# Reading a nanobody's interface with acireductone dioxygenase 3

The surface this nanobody covers on acireductone dioxygenase 3, an enzyme from flowering plants, is a stretch of beta sheet bordered by helices and loops. It mixes aromatic and aliphatic side chains with charges of both signs.

Target sequence: MGEVVKDGREEVIQAWYMDDSEEDQRLPHHKDPKEFLSLDKLAELGVLSWRLDADNYETDEDLKKIRESRGYSYMDFCEVCPEKLPNYEVKVKSFFEEHLHTDEEIRYCVAGSGYFDVRDRNEAWIRVWVKKGGMIVLPAGIYHRFTVDSDNYIKAMRLFVGEPVWTPYNRPHDHLPARKEYIDNFVKVNEGGVIDASA

Starting nanobody: QVQLVESGGGLVQPRGSLRLSCAASGFEIDIPNVSWYRQAPGKEREMVSTIFVEPDRINYSDSVKGRFTISRDNAKNTVYLHMNSLKPEDTAVYYCNANFFDENPWGQGTQVTVSS

Predicted starting complex, target first:
């Protein structure tokens, strides 16, 4: 019996295929049996991930290297919880509407946890659980949604190249250049051969 | 519900000083980056200073470096712009601005007039 080398990122980021239950969005929604997916498989969909030292983010050289190499010159925070986010229930519902952005969505969980759901190329939902120390990048044009988990708390660092544009485009917006580019880069290229999206 | 309110503008002589205040309501002032902008009559709005969420990271436009100081007081939920050595070309309406999630609140502005 061979040993599987553990991915250190899995201490703070885990991903699984979701069940089809209509239960509370904040529940894990695991299939039975559970159907986990590696972070390397997520990268085939364009979703990048790191494990970083959230307690020392101000002096973290790994974070600095990522920001420099990817051009993430902008940083702020957001804190999602009933006590600190005005119109919490409206905002949480809004975050859970399936949408895309025309820029990368870069989120680094410095406290708490949350779920980022993305579609695989067969349109199945993958739930990505990001905990303290987890940093995730969703590529421009990927359809996704966000929710807190049952703890109802996340504090995230938001990064961006230059001045941010946070506009969500609720599905469908398949005409946008960012969506077409996403399909070309991550659906056609990564499917074990070229897939013609027009077929 | 999310608001910024500027105050502290007025008429001042050249080389004088003013302190502008940008008070936030509906959110905590230390979550977003906060900027001061100004707009003179017939001119485009221009950035004056930004105080970032990173500790000790502050940006000033070249025209105000060494004369203006931005600061944040979390207990009062307020960002200040301390303006020293004022010049007639500093005459403008001063606005503060922040990015809070998907909102980008601006204040109504406060007039600063530097008369010769």
């Amino acid at each position: 019996m061979g040993e599987v080398v553990k991915d250190g990122r899995e201490e703070v980021i885990q991903a699984w295929y979701m069940d089809d239950s209509e239960e509370d969005q904040r529940l894990p929604h695991h299939k039975d049996p559970k159907e986990f997916l590696s972070l390397d498989k997520l990268a085939e969909l364009g979703v990048l991930s790191w494990r970083l030292d959230a307690d020392n983010y101000e002096t973290d050289e790994d974070l600095k290297k990522i920001r420099e190499s990817r051009g993430y010159s902008y940083m702020d925070f957001c804190e999602v919880c009933p006590e600190k986010l005005p119109n919490y229930e409206v905002k949480v519902k809004s975050f859970f509407e399936e949408h895309l952005h025309t820029d990368e969505e870069i989120r680094y969980c410095v406290a708490g946890s949350g779920y980022f759901d993305v579609r695989d190329r067969n349109e199945a939902w993958i739930r990505v659980w990001v905990k303290k120390g987890g940093m995730i990048v969703l590529p421009a044009g990927i359809y996704h949604r966000f929710t807190v988990d049952s703890d109802n708390y996340i504090k995230a660092m938001r990064l961006f190249v230059g001045e941010p544009v946070w506009t969500p485009y609720n599905r469908p917006h398949d005409h946008l250049p960012a969506r077409k580019e996403y399909i070309d880069n991550f659906v056609k290229v990564n499917e074990g051969g070229v897939i013609d999206a027009s077929a | 519900q999310v608001q910024l309110v500027e105050s502290g503008g007025g008429l001042v002589q050249p080389r004088g000083s003013l302190r502008l205040s940008c008070a936030a309501s509906g959110f905590e002032i230390d979550i977003p980056n906060v900027s001061w902008y100004r707009q003179a009559p017939g001119k485009e709005r221009e950035m004056v200073s930004t105080i970032f969420v990173e500790p000790d990271r502050i940006n000033y436009s070249d025209s105000v470096k060494g004369r203006f100081t931005i600061s944040r007081d979390n207990a009062k939920n307020t960002v200040y712009l301390h303006m020293n050595s004022l010049k007639p070309e500093d005459t403008a309406v001063y606005y503060c601005n922040a990015n809070f999630f998907d909102e980008n609140p601006w204040g109504q502005g406060t007039q600063v007039t530097v008369s010769s």

Residues are numbered sequentially along each chain, without an antibody numbering scheme. All structures and binding changes here come from computation, and none has been measured. Every mutation is in the nanobody, and each mutant is built from and compared with the parent, the best design up to that point.

## N99Y

N99, in CDR3, only grazes the target's Y74, D76, R158, P164 and W166. Is the N99Y mutant predicted to bind worse than the starting design?

Result: No, it is predicted to bind better, and it becomes the parent. The tyrosine rests against the target's P164 and W166. Its broad ring probably reaches nonpolar surface that the short, polar asparagine cannot cover well.

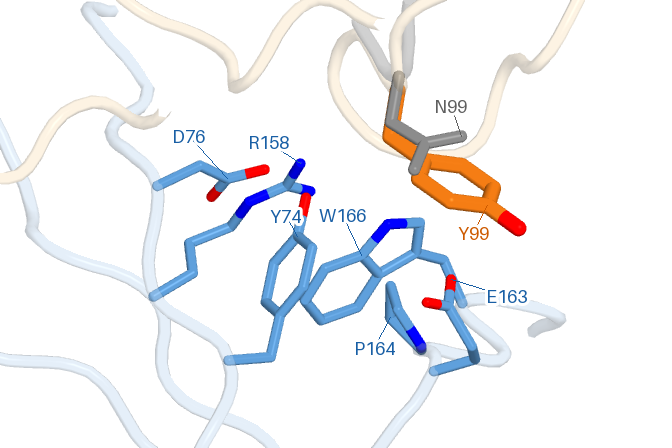
N99Y near the target's P164 and W166, with the old side chain in gray, the new one in orange and target residues in blue. Only one of the repeated predictions is pictured each time, with dashes for its possible hydrogen bonds; the description keeps to bonds found in a majority of the models.

## F52Y/E54D

In CDR2, F52 has no consistent target contact, while E54 forms a salt bridge with the target's R67 and lies against M75. Could F52Y/E54D weaken the interaction?

Result: Unlikely; predicted binding stays similar, and the parent is kept. Y52 also lacks a consistent contact, and D54 preserves both interactions of the glutamate. A shorter acid can apparently still reach the arginine.

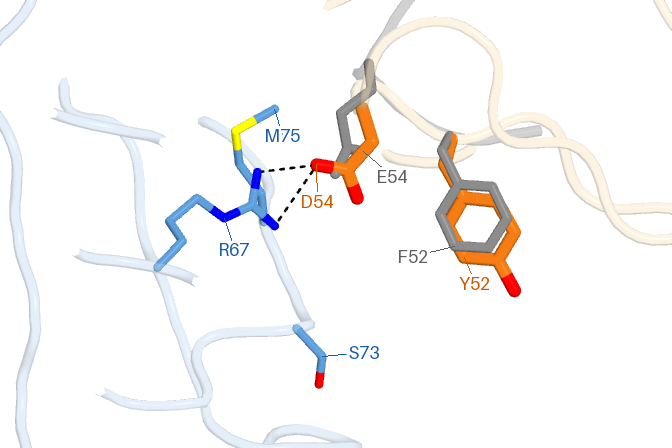
F52Y/E54D, shown with the target's R67, S73 and M75.

## D102N

D102, in CDR3, brushes the target's K91 and W166 in this parent. Does D102N make the modelled association less stable?

Result: Yes, far less stable, and the mutant has no reliable binding pose. Asparagine is nearly the same size as aspartate but neutral, so attraction to the target's K91 may matter. The parent's faint contacts do not explain so large a loss.

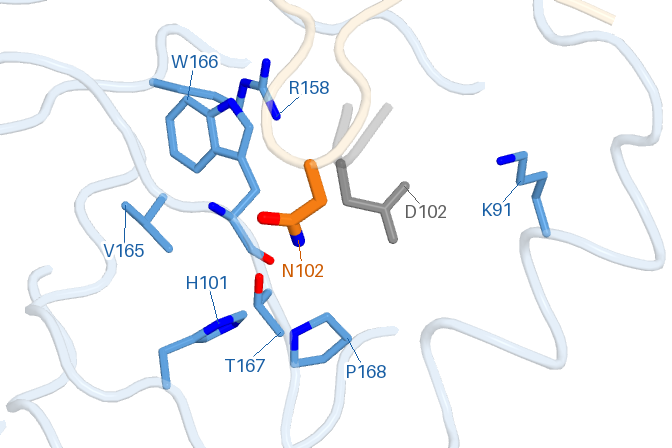
D102N overlaid on the parent's pose, near the target's K91, R158 and W166.

## E54K/D102E

E54 pairs with the target's R67 and touches M75, while D102 lightly contacts K91 and W166. Is predicted binding enhanced by E54K/D102E?

Result: No, it is greatly diminished, and the nanobody's placement becomes uncertain. Lysine would put a positive charge beside the target's R67, a plausible source of repulsion. The longer acid at 102 may also fit poorly, and the two effects cannot be separated.

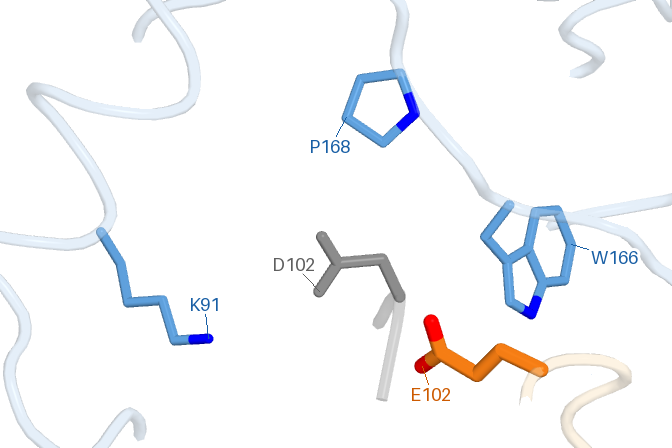
D102E overlaid on the parent's pose, with the target's K91, W166 and P168.

## N33S

The side chain of N33, in CDR1, hydrogen-bonds to the backbone of the target's M75. Is the N33S mutant expected to bind worse than the parent?

Result: Yes, far worse, with no dependable pose predicted. Serine can form hydrogen bonds, but it may be too short to make this one. A backbone partner within a strand has little freedom to move closer.

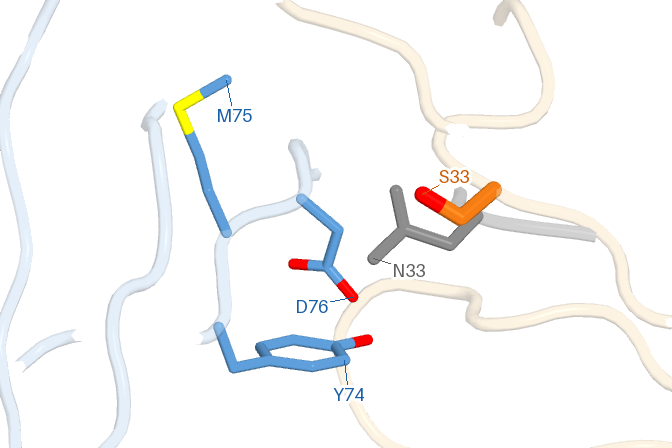
N33S overlaid on the parent's pose, beside the target's Y74, M75 and D76.

## I31Y/F52Y

I31, in CDR1, leans on the target's F77, and their backbones share a hydrogen bond. F52 has no regular partner on the target. Could I31Y/F52Y weaken the interaction?

Result: Unlikely; the pair is predicted to strengthen it, and both mutations carry forward. Y31 keeps the F77 interactions, extends across the target's E79 and K155, and hydrogen-bonds to E79. Y52 makes no lasting contact. Wider coverage by the ring at 31 is the likelier explanation, although neither mutation is tested alone.

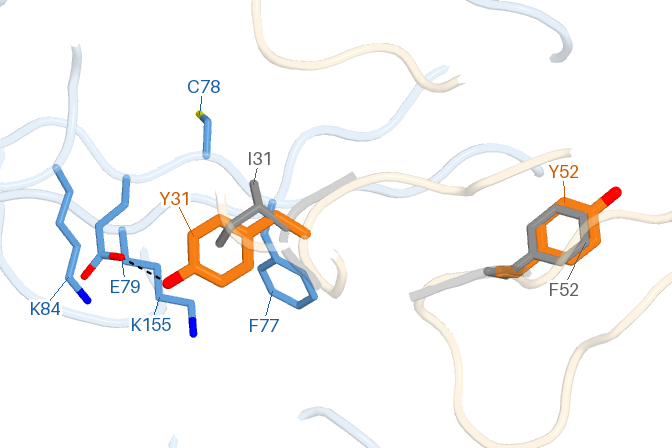
I31Y/F52Y, shown with the target's F77, E79 and K155.

## E54D/D102N

E54 still contacts the target's R67 and M75, and in this parent D102 forms a salt bridge with K91. Does E54D/D102N make the modelled association less stable?

Result: Yes, much less stable, and no convincing pose emerges. Losing the charge at 102 is the main suspect, because D102N is damaging by itself, whereas E54D is tolerated alongside F52Y.

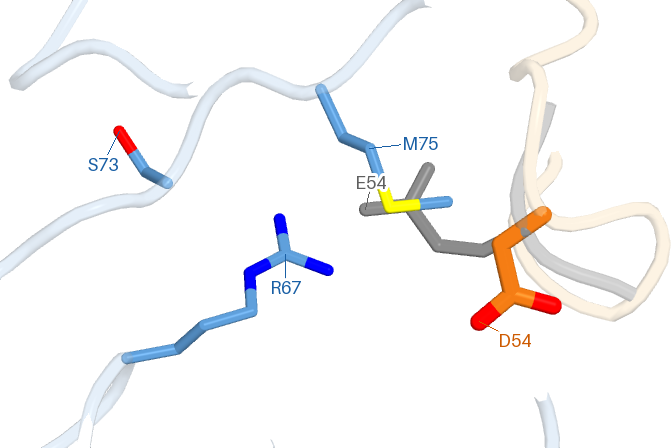
E54D overlaid on the parent's pose, near the target's R67, S73 and M75.

## V53A

V53, in CDR2, sits against the target's strand residues M75, D76 and F77. Is predicted binding enhanced by V53A?

Result: No, it is sharply diminished. Alanine still touches the target's M75 and F77 but loses D76. Removing valine's two methyl groups probably leaves a gap where the surfaces had fitted closely.

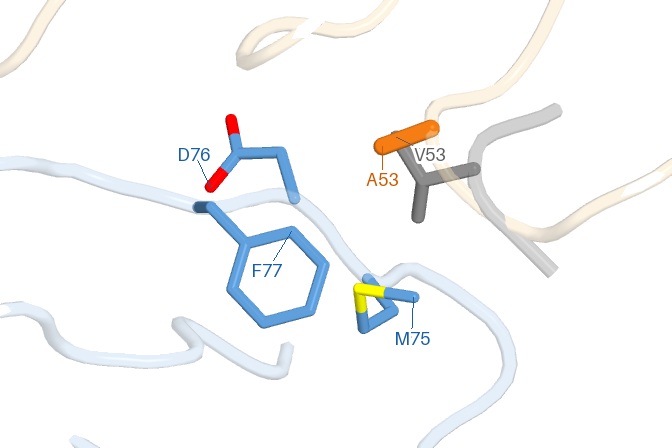
V53A with the target's M75, D76 and F77.

## R57G

R57, in CDR2, lies near the target's similarly charged R67 and hydrogen-bonds to the backbone of S73. Is the R57G mutant predicted to bind worse than the parent?

Result: Yes, far worse, and its position on the target is unresolved. Any relief from repulsion seems to be outweighed by losing the hydrogen bond, or by the flexibility glycine adds to the loop.

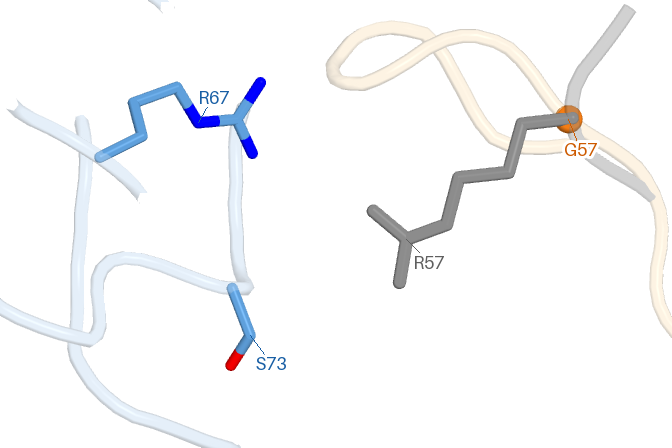
R57G overlaid on the parent's pose, with the target's R67 and S73.

## F101I

F101, in CDR3, nestles among the target's C78, V80, L85 and F95, and makes a hydrogen bond involving backbone with R158. Could F101I weaken the interaction?

Result: Yes, it is predicted to weaken it greatly, leaving no trustworthy pose. Isoleucine is hydrophobic too, but it is smaller and branched, and probably cannot fill this pocket as a flat ring does.

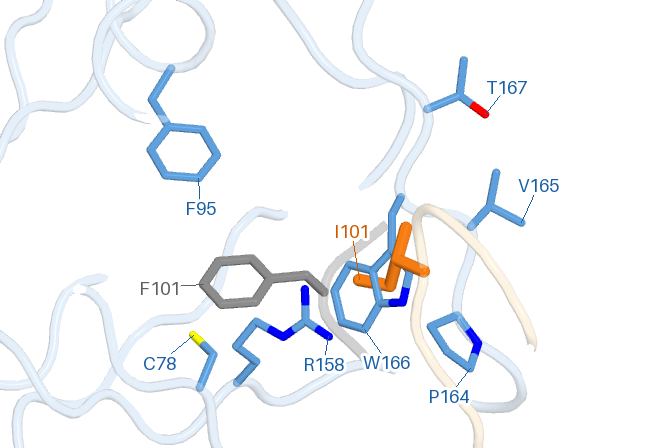
F101I overlaid on the parent's pose, near the target's C78, F95 and R158.

## Y31H

Y31 covers the target's F77, E79 and K155, with a backbone hydrogen bond to F77 and another hydrogen bond to E79. Does Y31H make the modelled association less stable?

Result: No, it becomes more stable, and this mutant is the new parent. Histidine keeps the packing and the backbone bond but drops the hydrogen bond to the target's E79, which therefore seems dispensable. The smaller ring may fit more comfortably, though the contacts do not account for the gain.

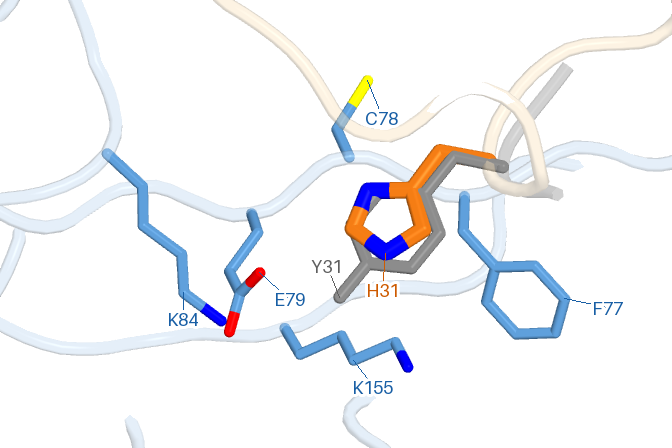
Y31H with the target's F77, E79 and K155.

## N33H

N33 still hydrogen-bonds to the backbone of the target's M75. Is predicted binding enhanced by N33H?

Result: No, it falls steeply. Histidine instead touches and hydrogen-bonds to the target's Y74. In CDR3, D102 gains a salt bridge with the target's K91, but Y99 loses P164 and F101 loses its hydrogen bond to R158. The bulkier ring appears to shift the interface. With serine also poorly tolerated, asparagine's particular reach seems important.

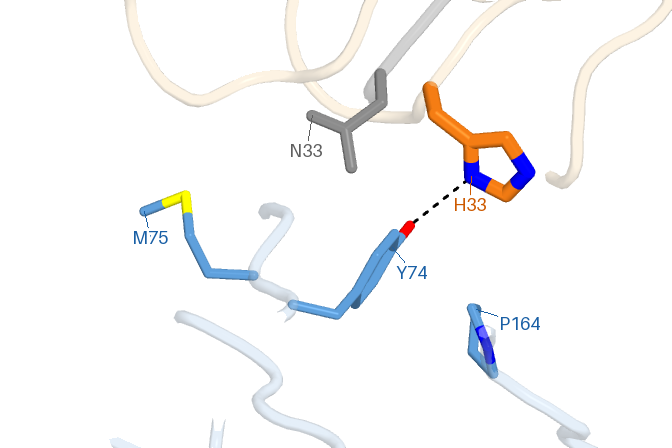
N33H near the target's Y74, M75 and P164.

## H31D/D102N

H31 lies over the target's F77, E79 and K155 and shares a backbone hydrogen bond with F77. D102 now skims the target's R158, W166 and P168. Is the H31D/D102N mutant expected to bind worse than the parent?

Result: Yes, far worse. D31 keeps the F77 interactions and forms a salt bridge with the target's K155, but brings a negative charge close to E79. N102 only grazes the target's W166, and the nanobody's F100 loses contact with L85. Since D102N is harmful alone, the effect of H31D remains unclear.

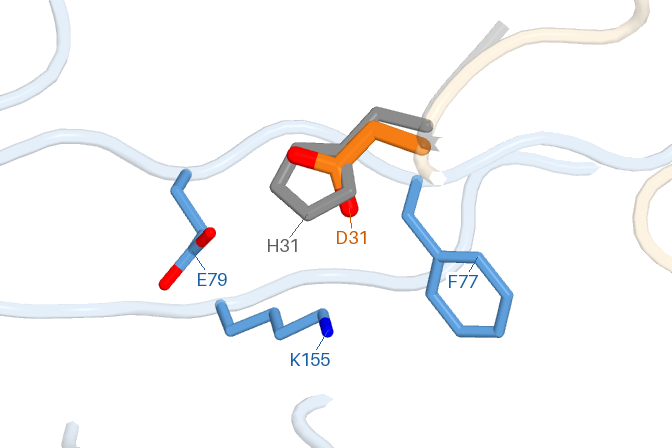
H31D with the target's F77, E79 and K155.

## E54A

E54 retains its salt bridge to the target's R67 and its contact with M75. Could E54A weaken the interaction?

Result: Yes, a large weakening is predicted, and the mutant finds no settled pose. Alanine removes the charge and most of the side chain. Together with the aspartate and lysine mutants, this suggests that the target's R67 needs an acidic partner here.

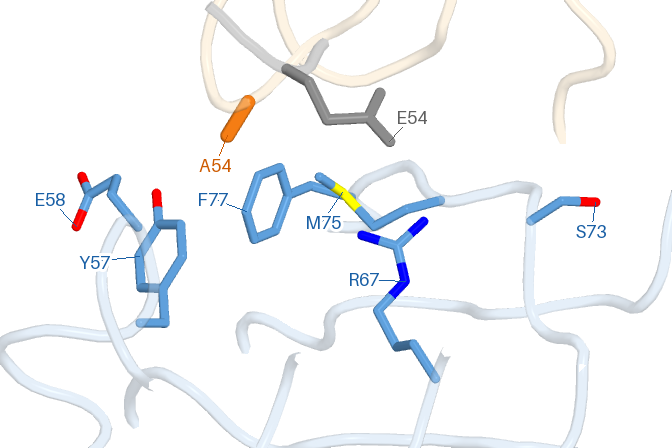
E54A overlaid on the parent's pose, near the target's R67, S73 and M75.

## P55K/Y99M

P55, in CDR2, has no persistent target contact, while Y99 rests on the target's P164 and W166. Does P55K/Y99M make the modelled association less stable?

Result: No, it becomes more stable, and both mutations enter the parent. K55 makes no regular contact either, and M99 lies against the target's W166 without the P164 contact. Flexible methionine may fit the tryptophan better, or replacing proline may relax CDR2. The contacts do not explain the gain, and neither mutation can take sole credit.

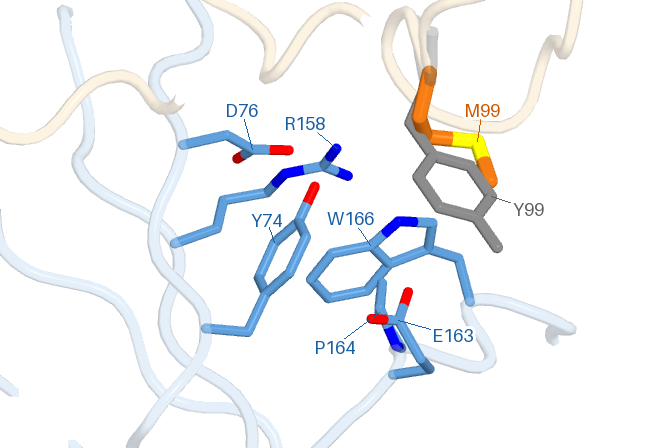
Y99M near the target's Y74, P164 and W166.

## E28D/P32A

In CDR1, E28 has only a glancing contact with the target's K84, as P32 does with D76. Is predicted binding enhanced by E28D/P32A?

Result: No, it is essentially unaltered, so the parent stays. D28 forms a salt bridge with the target's K84 but also approaches the acidic E79, and the two effects may cancel. A32 has no consistent contact.

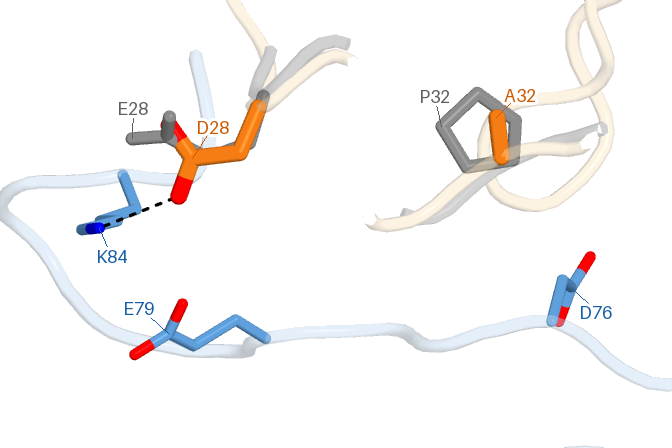
E28D/P32A with the target's D76, E79 and K84.

## What this target wants from a binder

The best design carries I31H/F52Y/P55K/N99M relative to the start. It is predicted to bind far better, and its interface is modelled with confidence.

Final nanobody: QVQLVESGGGLVQPRGSLRLSCAASGFEIDHPNVSWYRQAPGKEREMVSTIYVEKDRINYSDSVKGRFTISRDNAKNTVYLHMNSLKPEDTAVYYCNAMFFDENPWGQGTQVTVSS

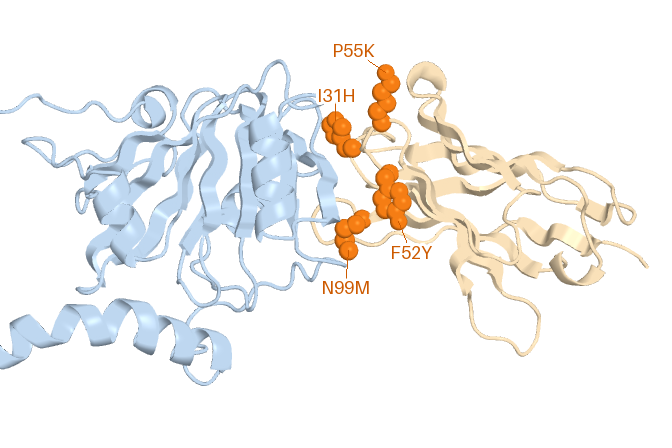
The final complex, with the target in pale blue, the nanobody in pale orange and side chains that differ from the start as orange spheres.

The predictions favor a close fit along the target's strand around M75 and F77. On the nanobody, that means a ring at 31, with histidine ahead of tyrosine, asparagine at 33 to reach the target's backbone, and valine at 53 for packing. Nearby, they favor an acid at 54 facing the target's R67, and arginine at 57 bonding to the backbone of S73.

In CDR3, they favor phenylalanine at 101 for the target's hydrophobic pocket, a sizeable, largely nonpolar side chain at 99 against W166, and aspartate at 102, even though its contacts vary. The nanobody's F100 and E103 meet the target's L85 and K91, respectively, but are untested.

The changes to avoid, by these predictions, are shrinking residues 53, 57 or 101, swapping asparagine 33 for serine or histidine, and removing the negative charge at 54 or 102. A new salt bridge is no guarantee of better predicted binding, especially when it also places an acid beside the target's E79.